# Fitting an antibody to a bacterial glyoxalase-like enzyme

The target is a bacterial catechol 2,3-dioxygenase-like enzyme of the lactoylglutathione lyase family.

Target sequence: MLDHVSITVDDLDAAVRFYDAVLGELGHERVSSTGSAAGYGPRNSPDDDTHCYLSIVLGSPAPDDRHWAFRAGARADVVRFHALAMVNGGSDDGGVDERPEYHPGYFSAFVRDPSGNRLEAVHHRLCSG

Starting antibody Fv, numbered sequentially along each chain: VH: EVQLVESGGGLVQPGRSLRLSCTTSGFTLKSFVISWFRQAPGKGLEWVGFIDIKSAGGTAEYAAFVKGRFTISRDDSRSIAYLQMTSLKPEDTAVYYCSRQVGLFGFLDYWGQGTLVTVSS VL: DILMTQTPLSLSVTPGQPASISCKSSQSLLNDDGYTLLYWYLQKPGQSPQLLIYEVSNRVSGVPERFSGSGSGTDFTLKIRRVEAEDVGVYYCMQIVQTPFTFGQGTKVEIK

The two are predicted to dock like this:
Amino acid sequence: MLDHVSITVDDLDAAVRFYDAVLGELGHERVSSTGSAAGYGPRNSPDDDTHCYLSIVLGSPAPDDRHWAFRAGARADVVRFHALAMVNGGSDDGGVDERPEYHPGYFSAFVRDPSGNRLEAVHHRLCSG
Amino acid sequence: EVQLVESGGGLVQPGRSLRLSCTTSGFTLKSFVISWFRQAPGKGLEWVGFIDIKSAGGTAEYAAFVKGRFTISRDDSRSIAYLQMTSLKPEDTAVYYCSRQVGLFGFLDYWGQGTLVTVSS
Amino acid sequence: DILMTQTPLSLSVTPGQPASISCKSSQSLLNDDGYTLLYWYLQKPGQSPQLLIYEVSNRVSGVPERFSGSGSGTDFTLKIRRVEAEDVGVYYCMQIVQTPFTFGQGTKVEIK
């Protein structure tokens, strides 16, 4: 569905600290860095267009109620995403909870990055074991 | 601004009871575990216990030296956690801290300023 | 219970010189998910504890780069590359892998 997403931040160094921590927890590495942007996850190319990647771009953010949600492989990753945000310059914005109004077992956390952008990590499965 | 403020400390006689309050602001208390710690004058830090979030069962756990005498509770709607202390002993004399904890075995990133409890005849 | 042992218990340092604090645990601090739950706190004079390092080596946002943590299993080290006047206080290692959560005895760092 998405080819890529761009998130605008007002302090790139603070953003890189934050996103390295929270996206690294979810298995996504920083793959590029310039004076005005940082990239996470593998980029698309003429030979490989199967990726959805994230760009963090220096600019003038206008945070609102919009958010980006990242898939977590386990409930523990949702909990750690929230915790790492707290100690890497982010803030709580709804916390870790089950949200059955979406579906049974919907487990997620909401945070804000250092520039006020709203983020979610979510895990959907009711896996046993 | 994340803040935790302990209150309710003071001088009490052995065998008496005291309730400490941890008043929180700048975050949504219901999403966080609250731990209590203490520090006797001139001594190191000691874990007293914690209370889990209500959505995970709201259970409390205690260090052995206070089990049966202390009770931790929370009122998420008022953004306050409590430490109820009974059967106080002179060895309970300490500065008591509350701390915000992310998850049951997560980070303790913010601490209050502490409140002094002195148990003496 | 997991016993945490810090050495030295007191350290007097000339400003600009390095400092090193050892913390040993009576058992591994590695949890079932592969994280080592060892934390470092600083308690400055007259203040409450503040978190410096989470999970062995990760600096909390705002902590200066002169602080570094290392170690694995049961042996851990906090280093201050060049001690500054604002670094004085008592340093504690702490484990949260199991209850009761336990601290080292503390290492008092002061300027000589």

Every structure and binding outcome here comes from prediction, and none has been measured.

## 1. Light-chain E55Q/S61N

What happens when two CDR-L2 side chains become amides? The mutant comes out far behind the starting design in the prediction, with no reliable binding pose.

Light-chain Glu55 had formed a salt bridge with target Arg80, which neutral glutamine cannot do. Light-chain Ser61 had hydrogen-bonded backbone to backbone with target Val87 and rested against Asn88. Lost charge or added bulk could be responsible.

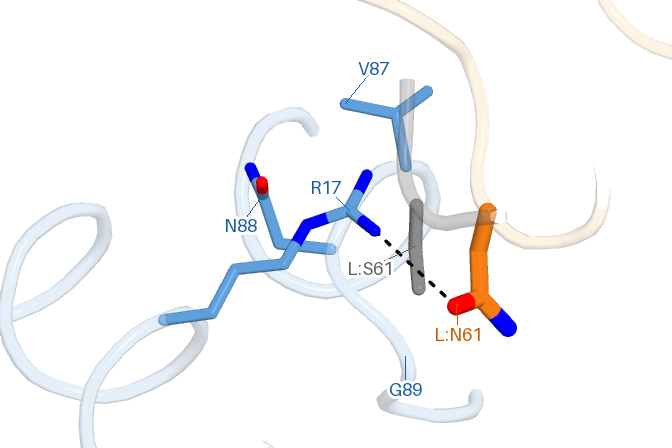
Light-chain S61N near target Arg17, Val87, Asn88 and Gly89, with the old side chain gray, the new one orange and target residues blue. Each close-up shows one of several predicted models, with close polar atoms joined by dashes; some don't hold up in repeat predictions, and the text doesn't count them.

## 2. Light-chain D33W

How does CDR-L1 respond to tryptophan in place of aspartate? This swap is expected to reduce affinity sharply.

Light-chain Asp33 had no lasting contact with the target, and the mutant cannot be docked with confidence. The contacts offer no explanation, though a bulky ring might disturb the loop.

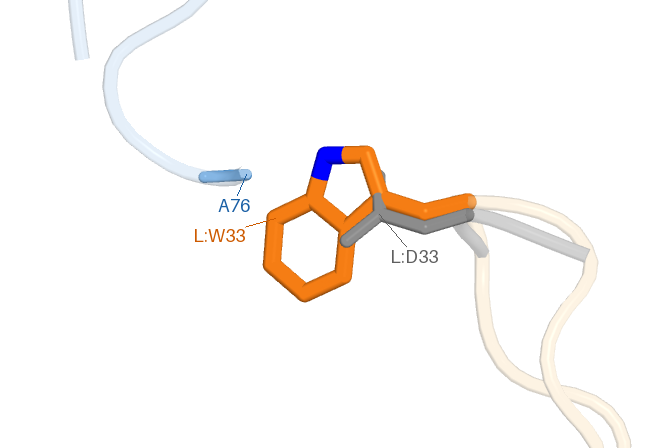
Light-chain D33W near target Ala76.

## 3. Heavy-chain S31H with light-chain Y35I

What comes of changing the first CDR of each chain? The mutant is far inferior by the score, and its placement is uncertain.

Heavy-chain Ser31 had only grazed target Gly94, Gly95 and Val96. Light-chain Tyr35 had hydrogen-bonded to target Glu25 and Arg80 while lying against the arginine. Isoleucine cannot make those bonds, a plausible cost, although the histidine may also contribute.

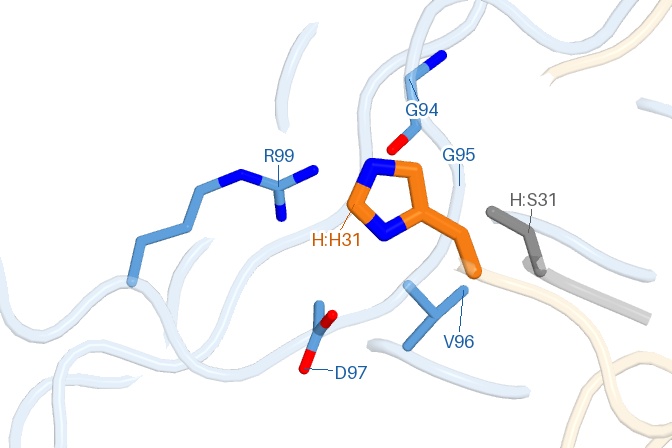
Heavy-chain S31H near target Gly94, Gly95, Val96 and Asp97.

## 4. Heavy-chain F107R

What does arginine do at this CDR-H3 position? Predicted affinity falls steeply, and no convincing pose emerges.

Heavy-chain Phe107 had covered Ala83, Leu84 and Val87, a nonpolar patch on a target helix. A charge pressed against that patch would shed water with little compensation, which probably explains the result.

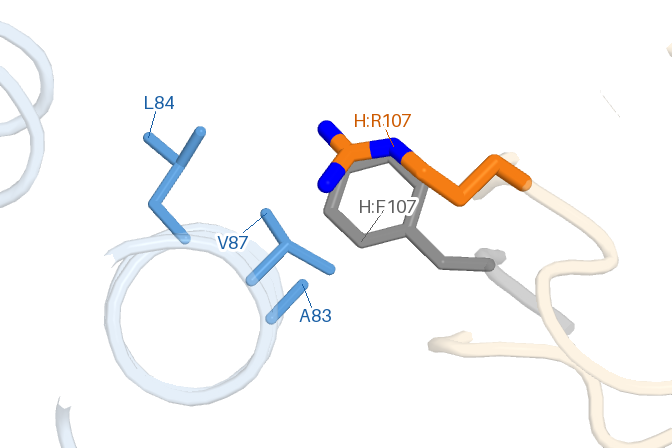
Heavy-chain F107R near target Ala83, Leu84 and Val87.

## 5. Heavy-chain F32M with light-chain Y54R

How does the design fare with flexible side chains replacing two aromatic rings? It comes out far behind in the prediction, without a dependable pose.

Heavy-chain Phe32, in CDR-H1, had leaned on target His82 and Asp92. Light-chain Tyr54, a framework residue, had covered target Leu84 and Val87 and hydrogen-bonded to Asn88. Tyrosine suits that boundary between oily and polar surface, but either swap could account for the loss.

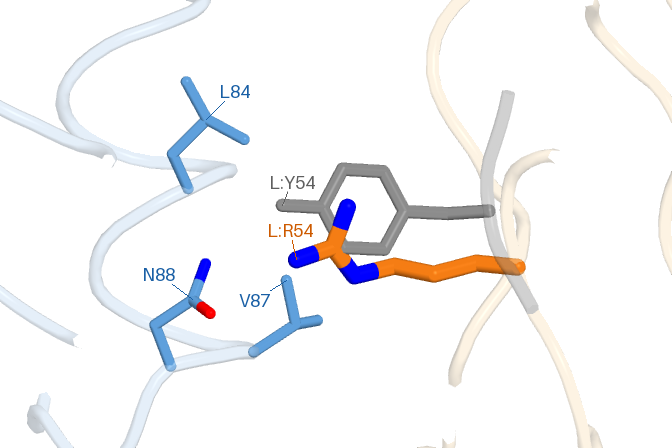
Light-chain Y54R near target Leu84, Val87 and Asn88.

## 6. Heavy-chain S31R/D109G

What if CDR-H1 gains a positive charge and CDR-H3 gives up a negative one? The pair is expected to reduce affinity greatly, and the complex cannot be modelled reliably.

Heavy-chain Ser31 had brushed target Gly94 to Val96, and heavy-chain Asp109 had brushed target Met86 and Val87. Such faint contacts explain little. Arginine might crowd the target, or glycine might loosen CDR-H3.

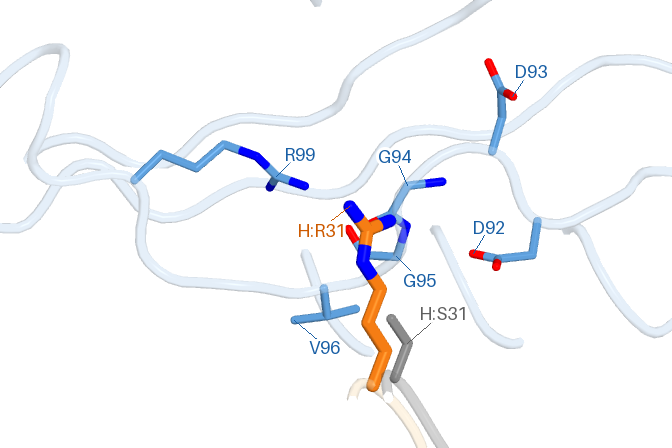
Heavy-chain S31R, laid onto the earlier design's pose, near target Asp92, Gly94, Gly95 and Val96.

## 7. Heavy-chain R100W with light-chain V60Y

What is the effect of new aromatic rings in CDR-H3 and CDR-L2? By the score, the mutant is much inferior, again lacking a trustworthy pose.

Heavy-chain Arg100 had just reached target Met86, while light-chain Val60 sat against target Val87. Either ring may fit poorly beside this helix. The starting sequence remains the working design.

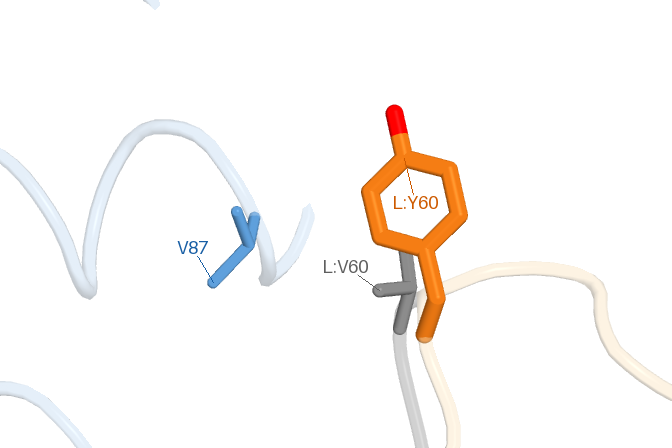
Light-chain V60Y near target Val87.

## 8. Heavy-chain L104D with light-chain I96A

What follows from removing a branched hydrophobic side chain from each third CDR? The mutant comes out ahead in the prediction and becomes the working design.

Neither position touches the target consistently, before or after. Elsewhere, light-chain Val60 gains a backbone hydrogen bond to target Arg17. The loops may settle differently, but the direct contacts do not explain the gain, and neither swap can take sole credit.

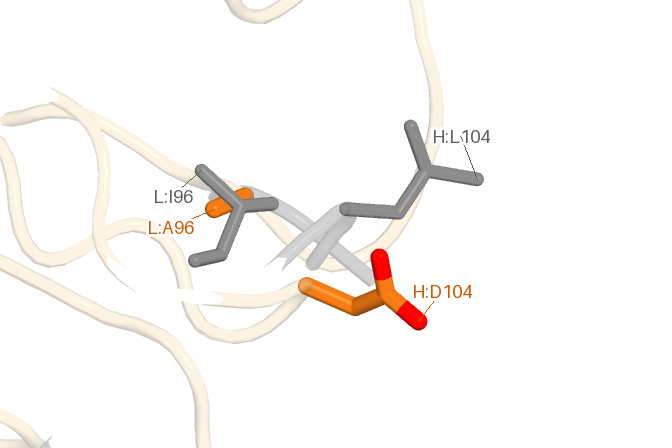
Heavy-chain L104D and light-chain I96A, with no target residue close enough to be drawn.

## 9. Heavy-chain S31A

What happens when this CDR-H1 serine alone becomes alanine? The swap is expected to reduce affinity.

In the working design, heavy-chain Ser31 nestles against target Gly95, whereas alanine hardly reaches it. Glycine leaves the target backbone exposed, so a small polar side chain is probably the better match. That would also fit the earlier histidine and arginine mutants, though both carried another swap.

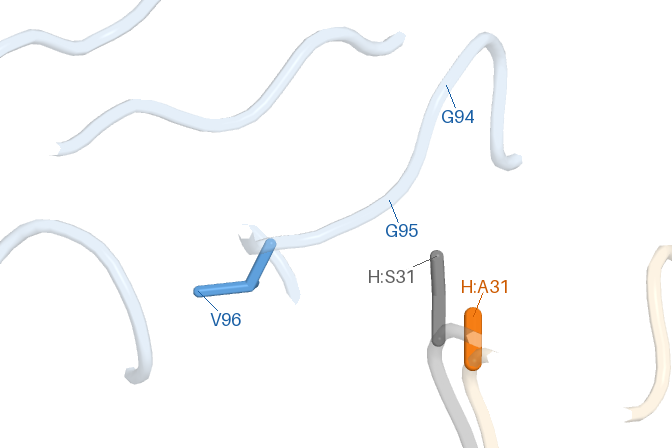
Heavy-chain S31A near target Gly94, Gly95 and Val96.

## 10. Heavy-chain F107M with light-chain Y35D

Where do methionine in CDR-H3 and aspartate in CDR-L1 leave the design? It is inferior by the score.

Heavy-chain Met107 keeps contact with target Val87 but gives up Ala83 and Leu84. Light-chain Asp35 forms a salt bridge with target Arg80, replacing tyrosine's hydrogen bond and packing there. Heavy-chain Ser55 gains a hydrogen bond to target Asp97, while light-chain Val60 loses its bond to Arg17. An ion pair may be a poor exchange for the tyrosine ring, but the swaps cannot be separated.

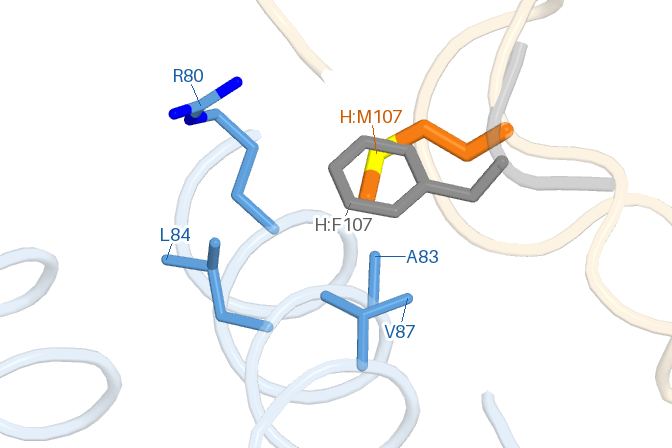
Heavy-chain F107M near target Arg80, Ala83, Leu84 and Val87.

## 11. Heavy-chain S55L/F105Y

What about leucine in CDR-H2 together with tyrosine in CDR-H3? These swaps are expected to enhance affinity, and both enter the working design.

Heavy-chain Ser55 had merely skimmed target Asp97. Leucine lies across Asp97, Glu98 and Phe107 on the target's strands, where even acidic residues offer carbon atoms to pack against. Heavy-chain Tyr105 keeps phenylalanine's contact with target Arg80 and adds Val79. Heavy-chain Thr28 gains a backbone hydrogen bond to target Asp92, while the light-chain Val60 bond to Arg17 disappears. Broader coverage plausibly explains the pair's advantage.

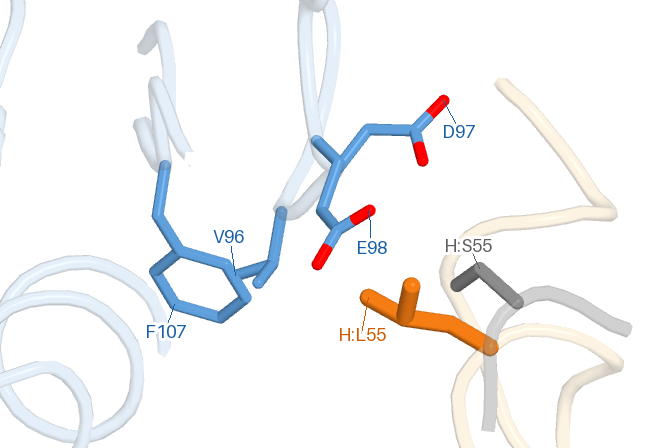
Heavy-chain S55L near target Val96, Asp97, Glu98 and Phe107.

## 12. Heavy-chain L55F with light-chain S61R

How do larger side chains perform in both second CDRs? The prediction puts this mutant far behind.

Heavy-chain Phe55 still meets target Glu98 and Phe107 but loses Asp97, perhaps because a flat ring follows this surface less well than leucine. Light-chain Arg61 preserves the backbone bond to target Val87, but its packing shifts from Asn88 to Gly89. Either change may matter.

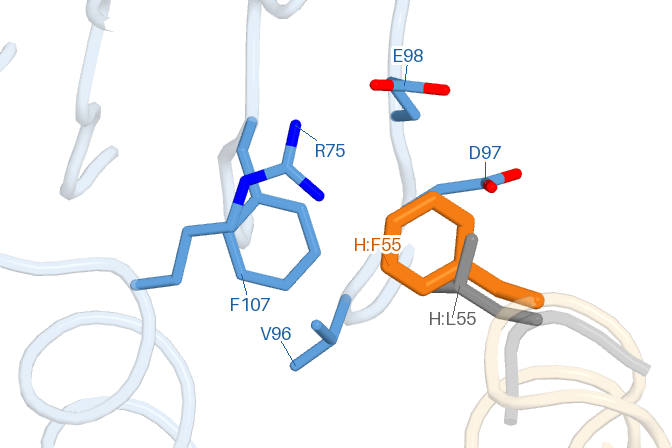
Heavy-chain L55F near target Val96, Asp97, Glu98 and Phe107.

## 13. Heavy-chain L55A/Y105H

And what about smaller side chains at heavy-chain positions 55 and 105? A large reduction in affinity is predicted.

Heavy-chain Ala55 only grazes target Asp97 and loses Glu98 and Phe107. Heavy-chain His105 stays against target Arg80 and adds a hydrogen bond to it, but no longer covers Val79. The new bond seems unable to offset the combined loss of packing.

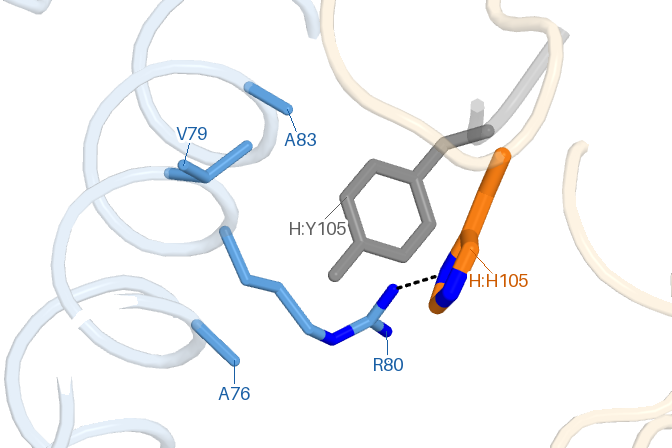
Heavy-chain Y105H near target Val79, Arg80 and Ala83.

## 14. Heavy-chain V102I with light-chain Y35K

What results from isoleucine in CDR-H3 and lysine in CDR-L1? The mutant comes out behind in the prediction.

Heavy-chain Ile102 touches target Ala83 and Met86, just as valine did. Light-chain Lys35 turns tyrosine's hydrogen bond to target Glu25 into a salt bridge, but also brings positive charge against Arg80. Repulsion is a plausible cost, although isoleucine is not cleared. Neutral tyrosine can serve both oppositely charged neighbours.

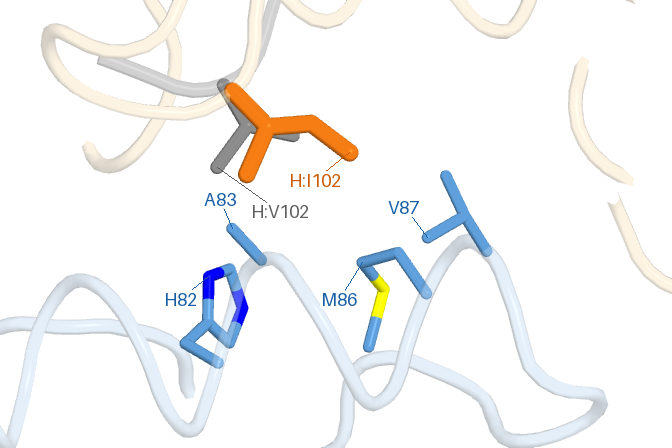
Heavy-chain V102I near target His82, Ala83, Met86 and Val87.

## 15. Light-chain S61R

What does this CDR-L2 arginine do by itself? It is inferior to serine by the score.

Light-chain Arg61 retains the backbone bond to target Val87 and the contact with Asn88, and also reaches Gly89. However, heavy-chain Phe107 loses contact with target Ala83, so the long side chain may nudge the antibody out of position. The larger drop in mutant 12 suggests that heavy-chain L55F carried its own cost.

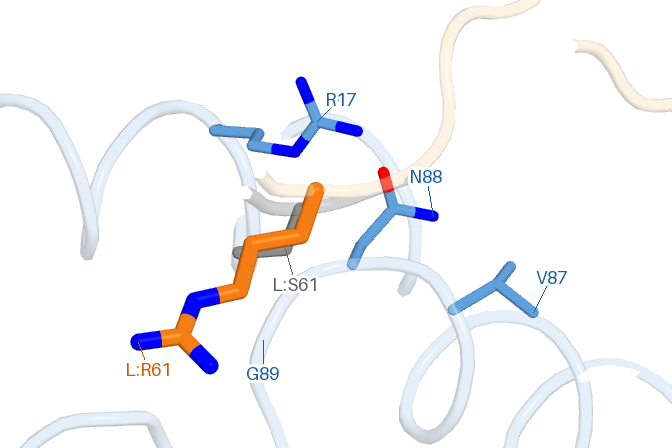
Light-chain S61R near target Arg17, Val87, Asn88 and Gly89.

## 16. Heavy-chain F107I

How does a branched side chain compare with the ring at this CDR-H3 position? Isoleucine is expected to enhance affinity, and the swap is kept.

Heavy-chain Phe107 had packed against target Ala83, Leu84 and Val87, yet isoleucine only brushes Arg80 and Val87. These contacts do not explain the gain. A compact nonpolar residue might let its neighbours settle better. The result also cautions against blaming mutant 10 on methionine's reduced packing.

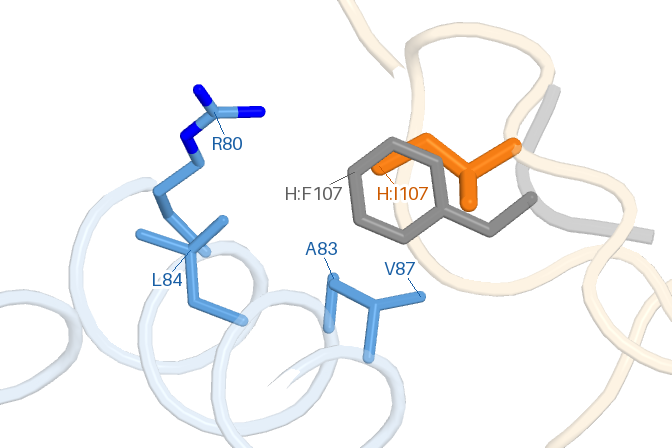
Heavy-chain F107I near target Arg80, Ala83, Leu84 and Val87.

## What this target wants

The best design carries heavy-chain S55L/L104D/F105Y/F107I and light-chain I96A. It comes out far ahead of the start in the prediction, with a confidently modelled interface.

Final sequence: VH: EVQLVESGGGLVQPGRSLRLSCTTSGFTLKSFVISWFRQAPGKGLEWVGFIDIKLAGGTAEYAAFVKGRFTISRDDSRSIAYLQMTSLKPEDTAVYYCSRQVGDYGILDYWGQGTLVTVSS VL: DILMTQTPLSLSVTPGQPASISCKSSQSLLNDDGYTLLYWYLQKPGQSPQLLIYEVSNRVSGVPERFSGSGSGTDFTLKIRRVEAEDVGVYYCMQAVQTPFTFGQGTKVEIK

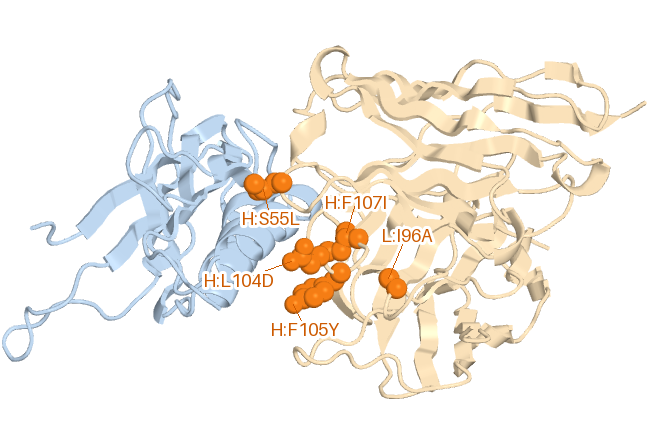
The whole final complex, with the target pale blue, the antibody pale orange and side chains that differ from the start as orange spheres.

The predictions favor covering the target helix from Arg80 to Val87 with aromatic and compact nonpolar side chains. Heavy-chain Phe32, Val102 and Tyr105 and light-chain Tyr54 provide that cover, and heavy-chain position 107 does best with isoleucine. Around target Arg80, the favored design keeps light-chain Glu55 for a salt bridge and light-chain Tyr35 for packing and a hydrogen bond to target Glu25.

On one flank, the models prefer heavy-chain Leu55 against the target's strands and a small, polar heavy-chain Ser31, which now hydrogen-bonds to the backbone of target Val96. Heavy-chain Lys30 pairs with target Asp97, while heavy-chain Phe27 and Thr28 engage Asp92. On the other flank, light-chain Arg59 and Val60 make backbone bonds to target Arg17, and light-chain Ser61 makes one to Val87.

The predictions argue against arginine at heavy-chain 107 or light-chain 61, tryptophan at light-chain 33, and alanine at heavy-chain 31. Replacing light-chain Tyr35 or heavy-chain Leu55 also fares poorly, though only in combination with other swaps. An added salt bridge or extra contact does not by itself mean higher predicted affinity.